Mutations in a nanobody designed against the RNA-binding protein KhpA

Target sequence, KhpA: MTDYVDLTHFIAERIVSNKEAIEVQSQPRGRSTIVRLHVADEDMGKIIGKNGRNVEAIRAVVRAAGLRHHERVQVELKDRA

Starting nanobody, numbered sequentially rather than by an antibody scheme: QWQLVESGGGLVQAGGSLRLSCTASGFTVSLHHTGWYRQTAGNEREWVAFISKRGVISYADSVKGRFTISRDNAKNTVYLQMNSLKPEDTAVYYCAAIDLSGPGERNLRIYWGQGTPVTVSS

The two are predicted to dock like this:
């Protein structure tokens, strides 16, 4: 089964310096699945990337994986709780 | 409305220094990730430095050791001290603030200032 958490984590660990601080969780929100991505503060610039392109690339890949399985999957970049 | 105003750019010789300022209105800088991007002609904006809402500082490899970001919360202002400037640092420098409060695909908004040009002559 497509594991959107593992997919998001896989992409993020290729972008950030502190791979061990990556946390990814998912939860339903209405008819969608929200995947929340947390990274260390020192990696916020990297994970956003040039004009947000890295975050948008993560969203695009995960959304496409969701659409193949008829699921709406959205990635949110979040501060640590 | 969130606004960011940069100042401090100019013409400087290689090896020189400049200090950029970015004053925010409509929000409190210490509650958000803020920082600096820069843009050369024909290219997209690239990240330079961030200071997180918790005060954690990070730099792009190309500026590490030469640039220092800081924040003055009383003045609602973020600074970029640029030392040992090189011609490749020539760019328009933009202050940025990150809003992560949105849902789904609108989760991330980047607020930009107008930019302040920096020219480093060799």
């Amino acid at each position: 089964m497509t594991d959107y958490v593992d997919l998001t984590h896989f992409i993020a660990e290729r972008i950030v310096s502190n791979k061990e601080a990556i946390e990814v969780q998912s939860q339903p929100r209405g008819r969608s699945t929200i995947v929340r991505l947390h990274v260390a503060d020192e990696d916020m610039g990297k994970i956003i990337g040039k004009n947000g392109r890295n975050v948008e690339a993560i969203r695009a890949v995960v959304r496409a994986a969701g659409l193949r399985h008829h699921e709406r999957v959205q990635v949110e970049l979040k501060d640590r709780a | 409305q969130w606004q960011l105003v940069e100042s401090g750019g100019g013409l400087v010789q290689a090896g020189g220094s400049l200090r950029l300022s970015c004053t925010a209105s409509g929000f409190t800088v210490s509650l958000h990730h803020t920082g600096w991007y820069r843009q050369t002609a024909g290219n997209e904006r690239e990240w330079v430095a961030f200071i997180s809402k918790r005060g954690v500082i990070s730099y792009a490899d190309s500026v590490k050791g030469r640039f220092t970001i800081s924040r003055d919360n009383a003045k609602n202002t973020v600074y970029l001290q640029m030392n040992s400037l090189k011609p490749e640092d020539t760019a328009v420098y933009y202050c940025a603030a990150i809003d992560l409060s949105g849902p789904g695909e609108r989760n991330l908004r980047i607020y930009w200032g107008q930019g302040t040009p920096v020219t480093v002559s060799s």

All structures and binding outcomes described here were computed predictions, not measurements.

The first variant combined N107Q and I110F in CDR3. N107 had hydrogen-bonded to target R59 and the L77 backbone and rested against E76 and L77, while I110 only grazed the target. The modelled interface deteriorated. F110 settled against target I48, N51 and G52, but the longer Q107 lost R59 and E76, which may have outweighed the added packing.

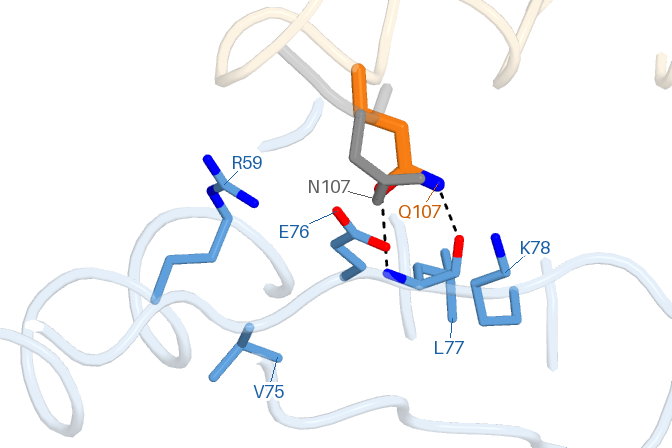
N107Q near target R59, E76 and L77, with the old side chain gray, the new one orange and target residues blue. These views use one predicted model apiece and draw its polar contacts as dashes; the text follows the consensus of the predictions, so the two can differ.

The next variant carried V56S and S58T in CDR2, where the old residues touched target D41 and E42 respectively, and P103E in CDR3, where proline skimmed target R29 and E76. Predicted binding was essentially unchanged, and the starting design was retained. Both CDR2 contacts persisted, and a new salt bridge from E103 to target R29 was perhaps offset by nanobody W47 leaving target G45.

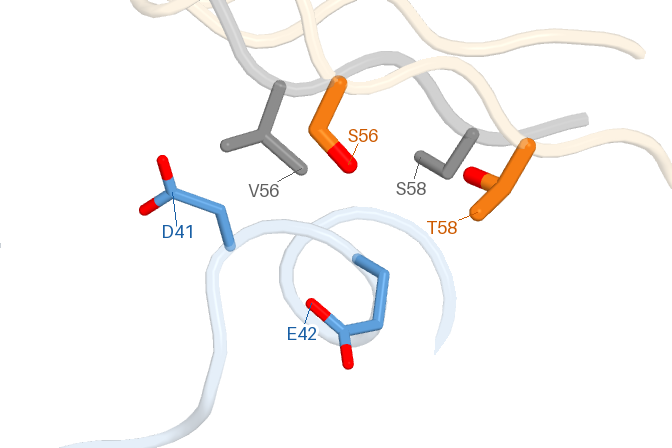
V56S and S58T beside target D41 and E42.

R54S, V56I and N107P altered a salt bridge and a packing contact with target D41, along with the hydrogen-bonding asparagine. The predicted loss was large, and no reliable binding mode emerged. Serine cannot form a salt bridge and proline lacks a side-chain amide, so either could have contributed.

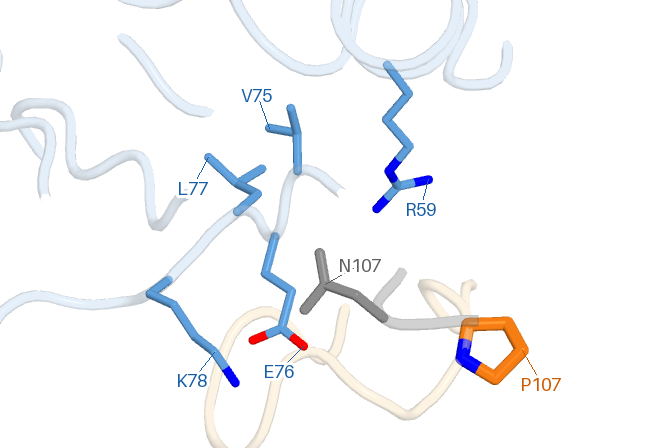
N107P, overlaid on the earlier design's pose, near target R59, E76 and L77.

N107I alone replaced the amide that bonded to target R59 and L77. It came out behind in the prediction and could not be placed with confidence. This position probably needed hydrogen bonds that a hydrocarbon side chain cannot supply.

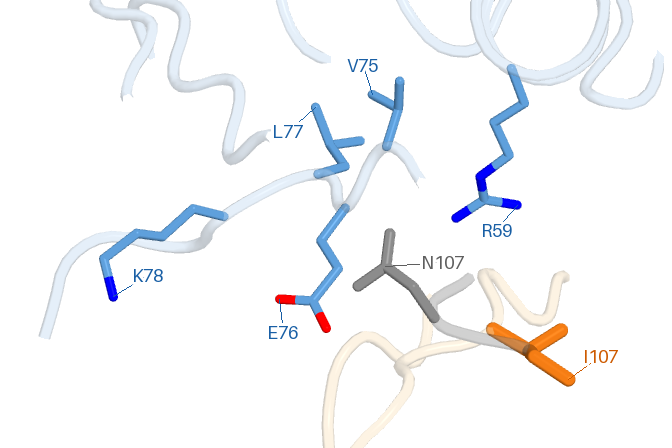
N107I beside target R59, E76 and L77.

F50R, I98L and G104E changed the CDR2 ring lying on target M44 and G45, a CDR3 contact with target I48, and a CDR3 glycine whose backbone bonded to target E76. Predicted binding was far weaker, with no dependable pose. Putting a charge on a largely nonpolar patch made F50R a plausible cause, although it was not isolated.

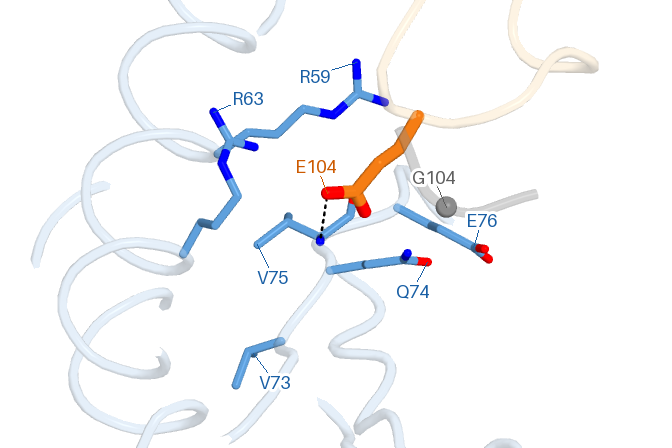
G104E near target R59, R63, Q74 and E76.

S52K, I98W and L108Q came next. S52 had hydrogen-bonded to target D41, I98 and L108 had both touched target I48, and L108 also reached target V55. The modelled interface deteriorated sharply, leaving the nanobody's position uncertain. Extra bulk and polarity around the hydrophobic I48 may have compounded the removal of the serine hydroxyl.

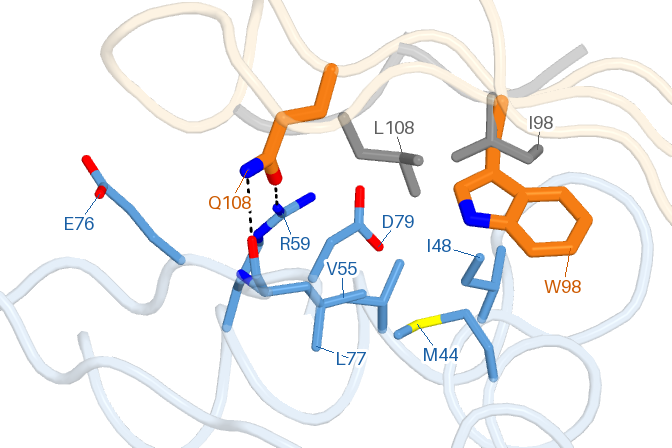
L108Q and I98W near target M44, I48 and V55.

Another variant joined F50V, N107D and I110V, affecting the ring on target M44 and G45, the bonds to target R59 and L77, and a marginal contact near target I48. It fell far behind in the prediction and gave no convincing complex. Reduced coverage of M44 and an altered hydrogen-bond pattern were both possible reasons.

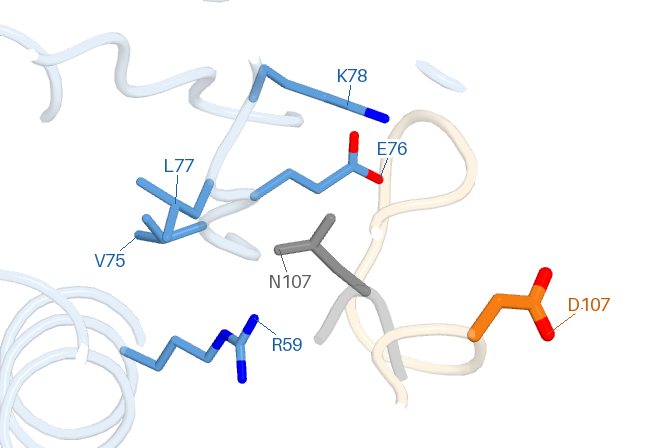
N107D, superimposed on the earlier design's pose, near target R59, E76 and L77.

P103R and G104E replaced the proline near target R29 and the glycine bonded to target E76. The modelled interface improved, making this the best design so far. E104 formed salt bridges with target R29 and R72, touched Q74, and bonded through its backbone to R59 and E76. R103 lay against target R29 despite their like charges, a repulsion the glutamate may have eased.

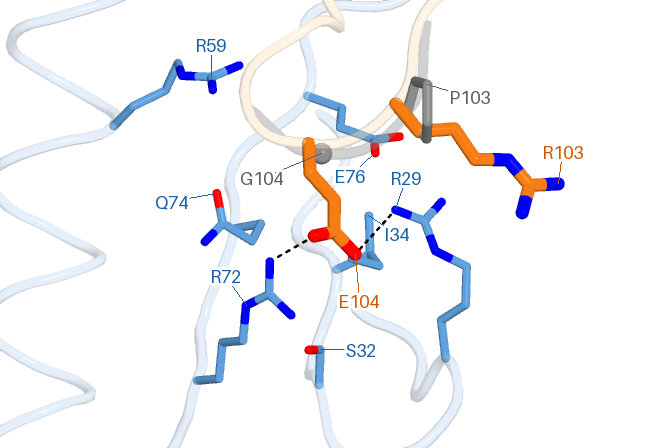
G104E and P103R among target R29, R59, R72, Q74 and E76.

On that background, L100F enlarged a CDR3 residue that touched target L77. The result was a predicted loss. The ring reached target M44, L77, K78 and D79, but R103 parted from target R29 and E104 from target Q74, suggesting a cost elsewhere in this version of the loop.

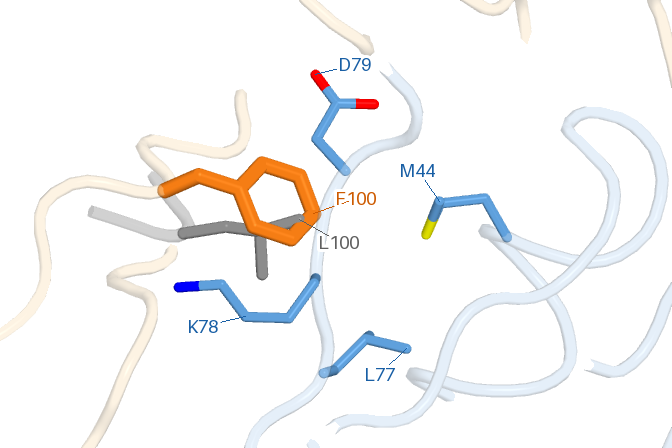
L100F beside target M44, L77, K78 and D79.

S58D put an acid where serine had rested against target E42. The variant was inferior by the score. D58 made a salt bridge with target K46, which perhaps did not repay the lost contact and the approach of a negative charge to E42.

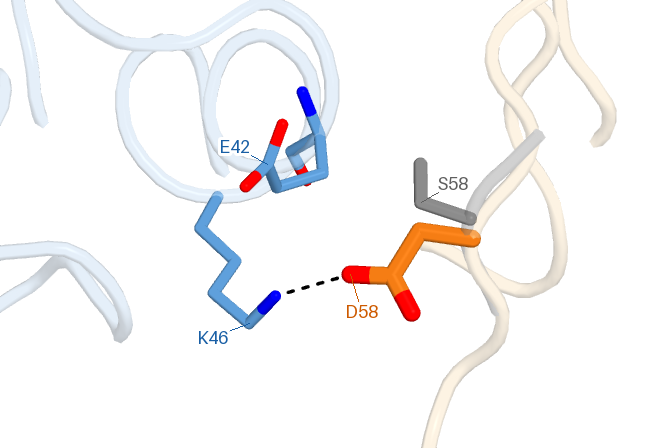
S58D near target E42 and K46.

K53Y was then paired with L100F, replacing a CDR2 salt bridge to target D79 and the leucine on target L77. Predicted binding was much weaker, and the docking was unresolved. Two rings near D79 may have been hard to accommodate in this background, but there were no reliable contacts to confirm it.

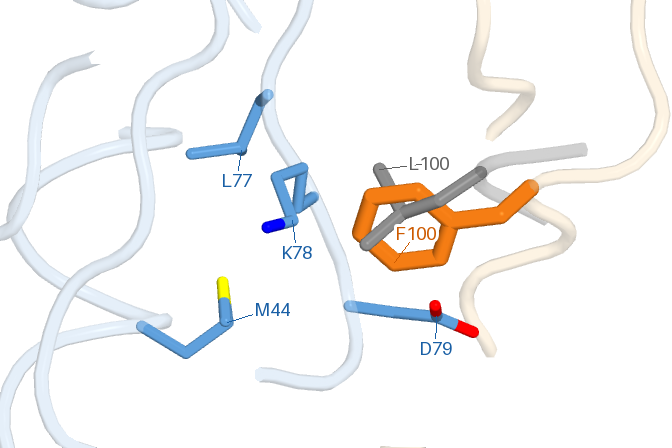
L100F with target M44, L77, K78 and D79.

V56G, L100I and E104K changed residues that had contacted, respectively, target D41 and E42, target L77, and target R29 and R72. A large predicted loss followed, without a trustworthy pose. A lysine facing two arginines was probably unfavorable, and the other mutations may have reduced packing.

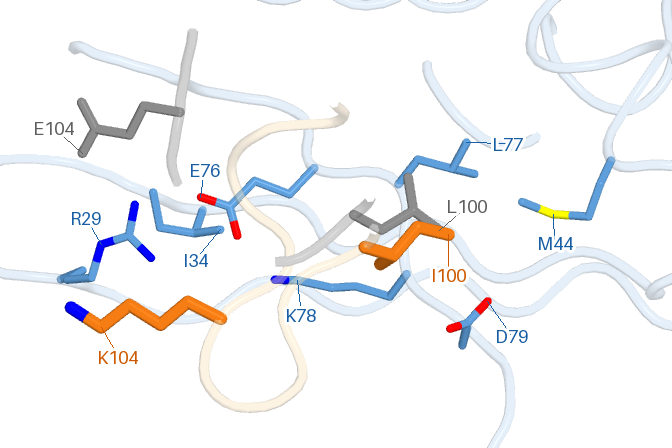
E104K and L100I, laid onto the earlier design's pose, near target R29, E76 and L77.

K53Y, I98L and E104G together altered the salt bridge to target D79, the contact with target I48 and the salt bridges to target R29 and R72. This variant came out ahead in the prediction and became the best design so far. Y53 lay along target D79 and R80 and bonded to the D79 backbone, L98 stayed on target I48, and G104 kept the bond to target E76. Nanobody E105 regained a salt bridge with target R63, and framework E44 met target N51. These gains apparently outweighed the lost charge pairs, though no single mutation could be credited.

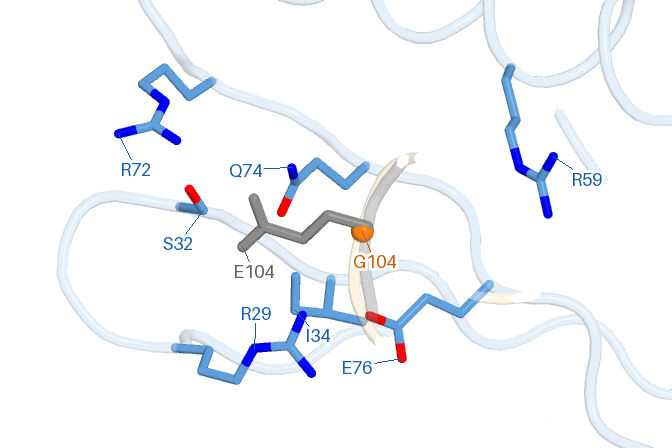
E104G near target R29, R59, R72 and E76.

From there, Y53K, L98V and N107D changed the tyrosine on target D79 and R80, the leucine on target I48 and the asparagine bonded to target R59 and L77. The variant was far inferior by the score. K53 and D107 formed salt bridges with target D79 and R59 respectively, and V98 still touched target I48. However, framework E44, R45 and E46 lost contacts with target K50 and N51, possibly reflecting a shift of the whole nanobody.

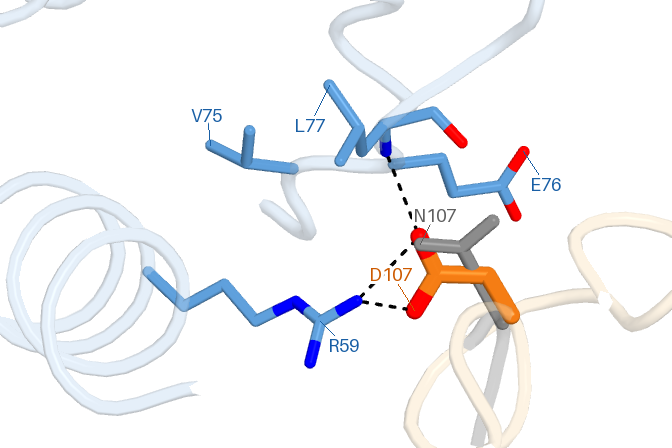
N107D beside target R59, V75, E76 and L77.

L100F was next applied to the design carrying Y53, L98, R103 and G104, in which L100 touched target L77 and D79. Predicted binding was stronger, and the mutation was kept. F100 spanned target M44, L77, K78 and D79, and nanobody E105 added contacts with target R59 and R63, although Y53 lost its hydrogen bond. This variant differed from the earlier K53Y and L100F pair only by I98L and E104G, so one or both probably helped the loop accommodate the ring.

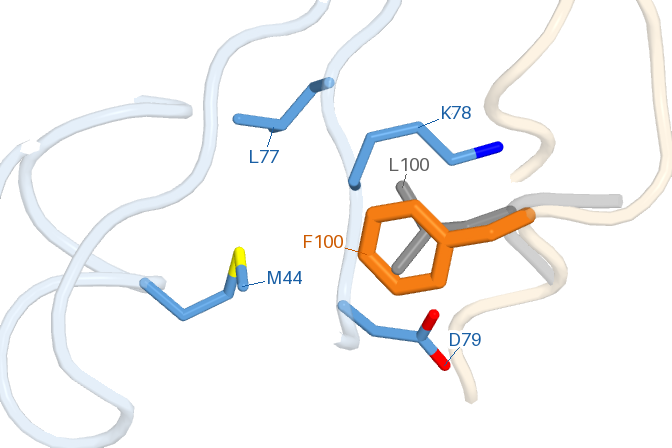
L100F near target M44, L77, K78 and D79.

L98M exchanged the branched residue on target I48 for a longer, more flexible one. The modelled interface deteriorated greatly. M98 still touched I48, so its own contacts did not explain the result. Despite some gains elsewhere, framework E44 and R45 lost their hold on target N51, hinting at altered seating.

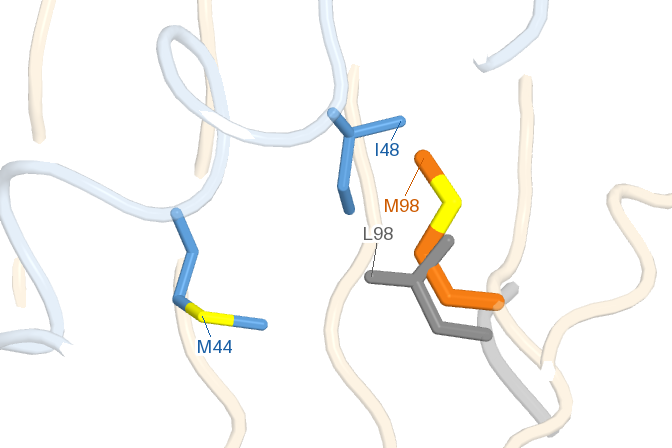
L98M beside target M44 and I48.

F50V and F100I replaced the two rings that shared target M44, one extending to target G45 and the other to target L77, K78 and D79. This brought a large predicted loss. V50 only brushed G45, I100 kept just K78 and D79, and the framework contacts with target N51 disappeared. The smaller side chains seemed unable to cover M44.

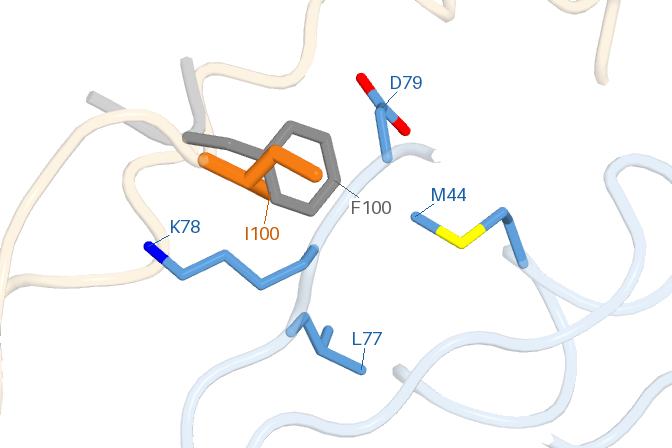
F100I near target M44, L77, K78 and D79.

The best design overall carried K53Y, I98L, L100F and P103R. It had a confidently modelled interface and came out far ahead of the starting nanobody in the prediction.

Final sequence: QWQLVESGGGLVQAGGSLRLSCTASGFTVSLHHTGWYRQTAGNEREWVAFISYRGVISYADSVKGRFTISRDNAKNTVYLQMNSLKPEDTAVYYCAALDFSGRGERNLRIYWGQGTPVTVSS

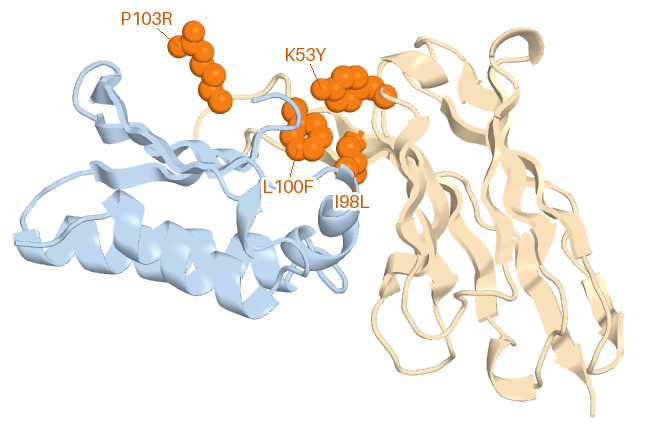
The final complex, with the target pale blue, the nanobody pale orange and side chains that differ from the start as orange spheres.

The predictions favored a binder that covered target M44, G45, I48 and L77 with well-fitted hydrophobic side chains: phenylalanine at 50, leucine at 98 and 108, and phenylalanine at 100 when accompanied by L98 and G104. Around this core, the preferred design placed S52 and R54 on target D41, Y53 on target R80 and E105 on target R63. Asparagine at 107 linked target R59 to the L77 backbone, and framework residues 44 to 46 held target K50, N51 and R53. The predictions disfavored replacing N107, methionine at 98 and aspartate at 58. On the less direct evidence of combined mutations, they also disfavored a small or charged residue at 50, valine or tryptophan at 98, isoleucine at 100, lysine at 104 and glutamine at 108. An added salt bridge was often not enough for a predicted gain, particularly when contacts elsewhere were lost.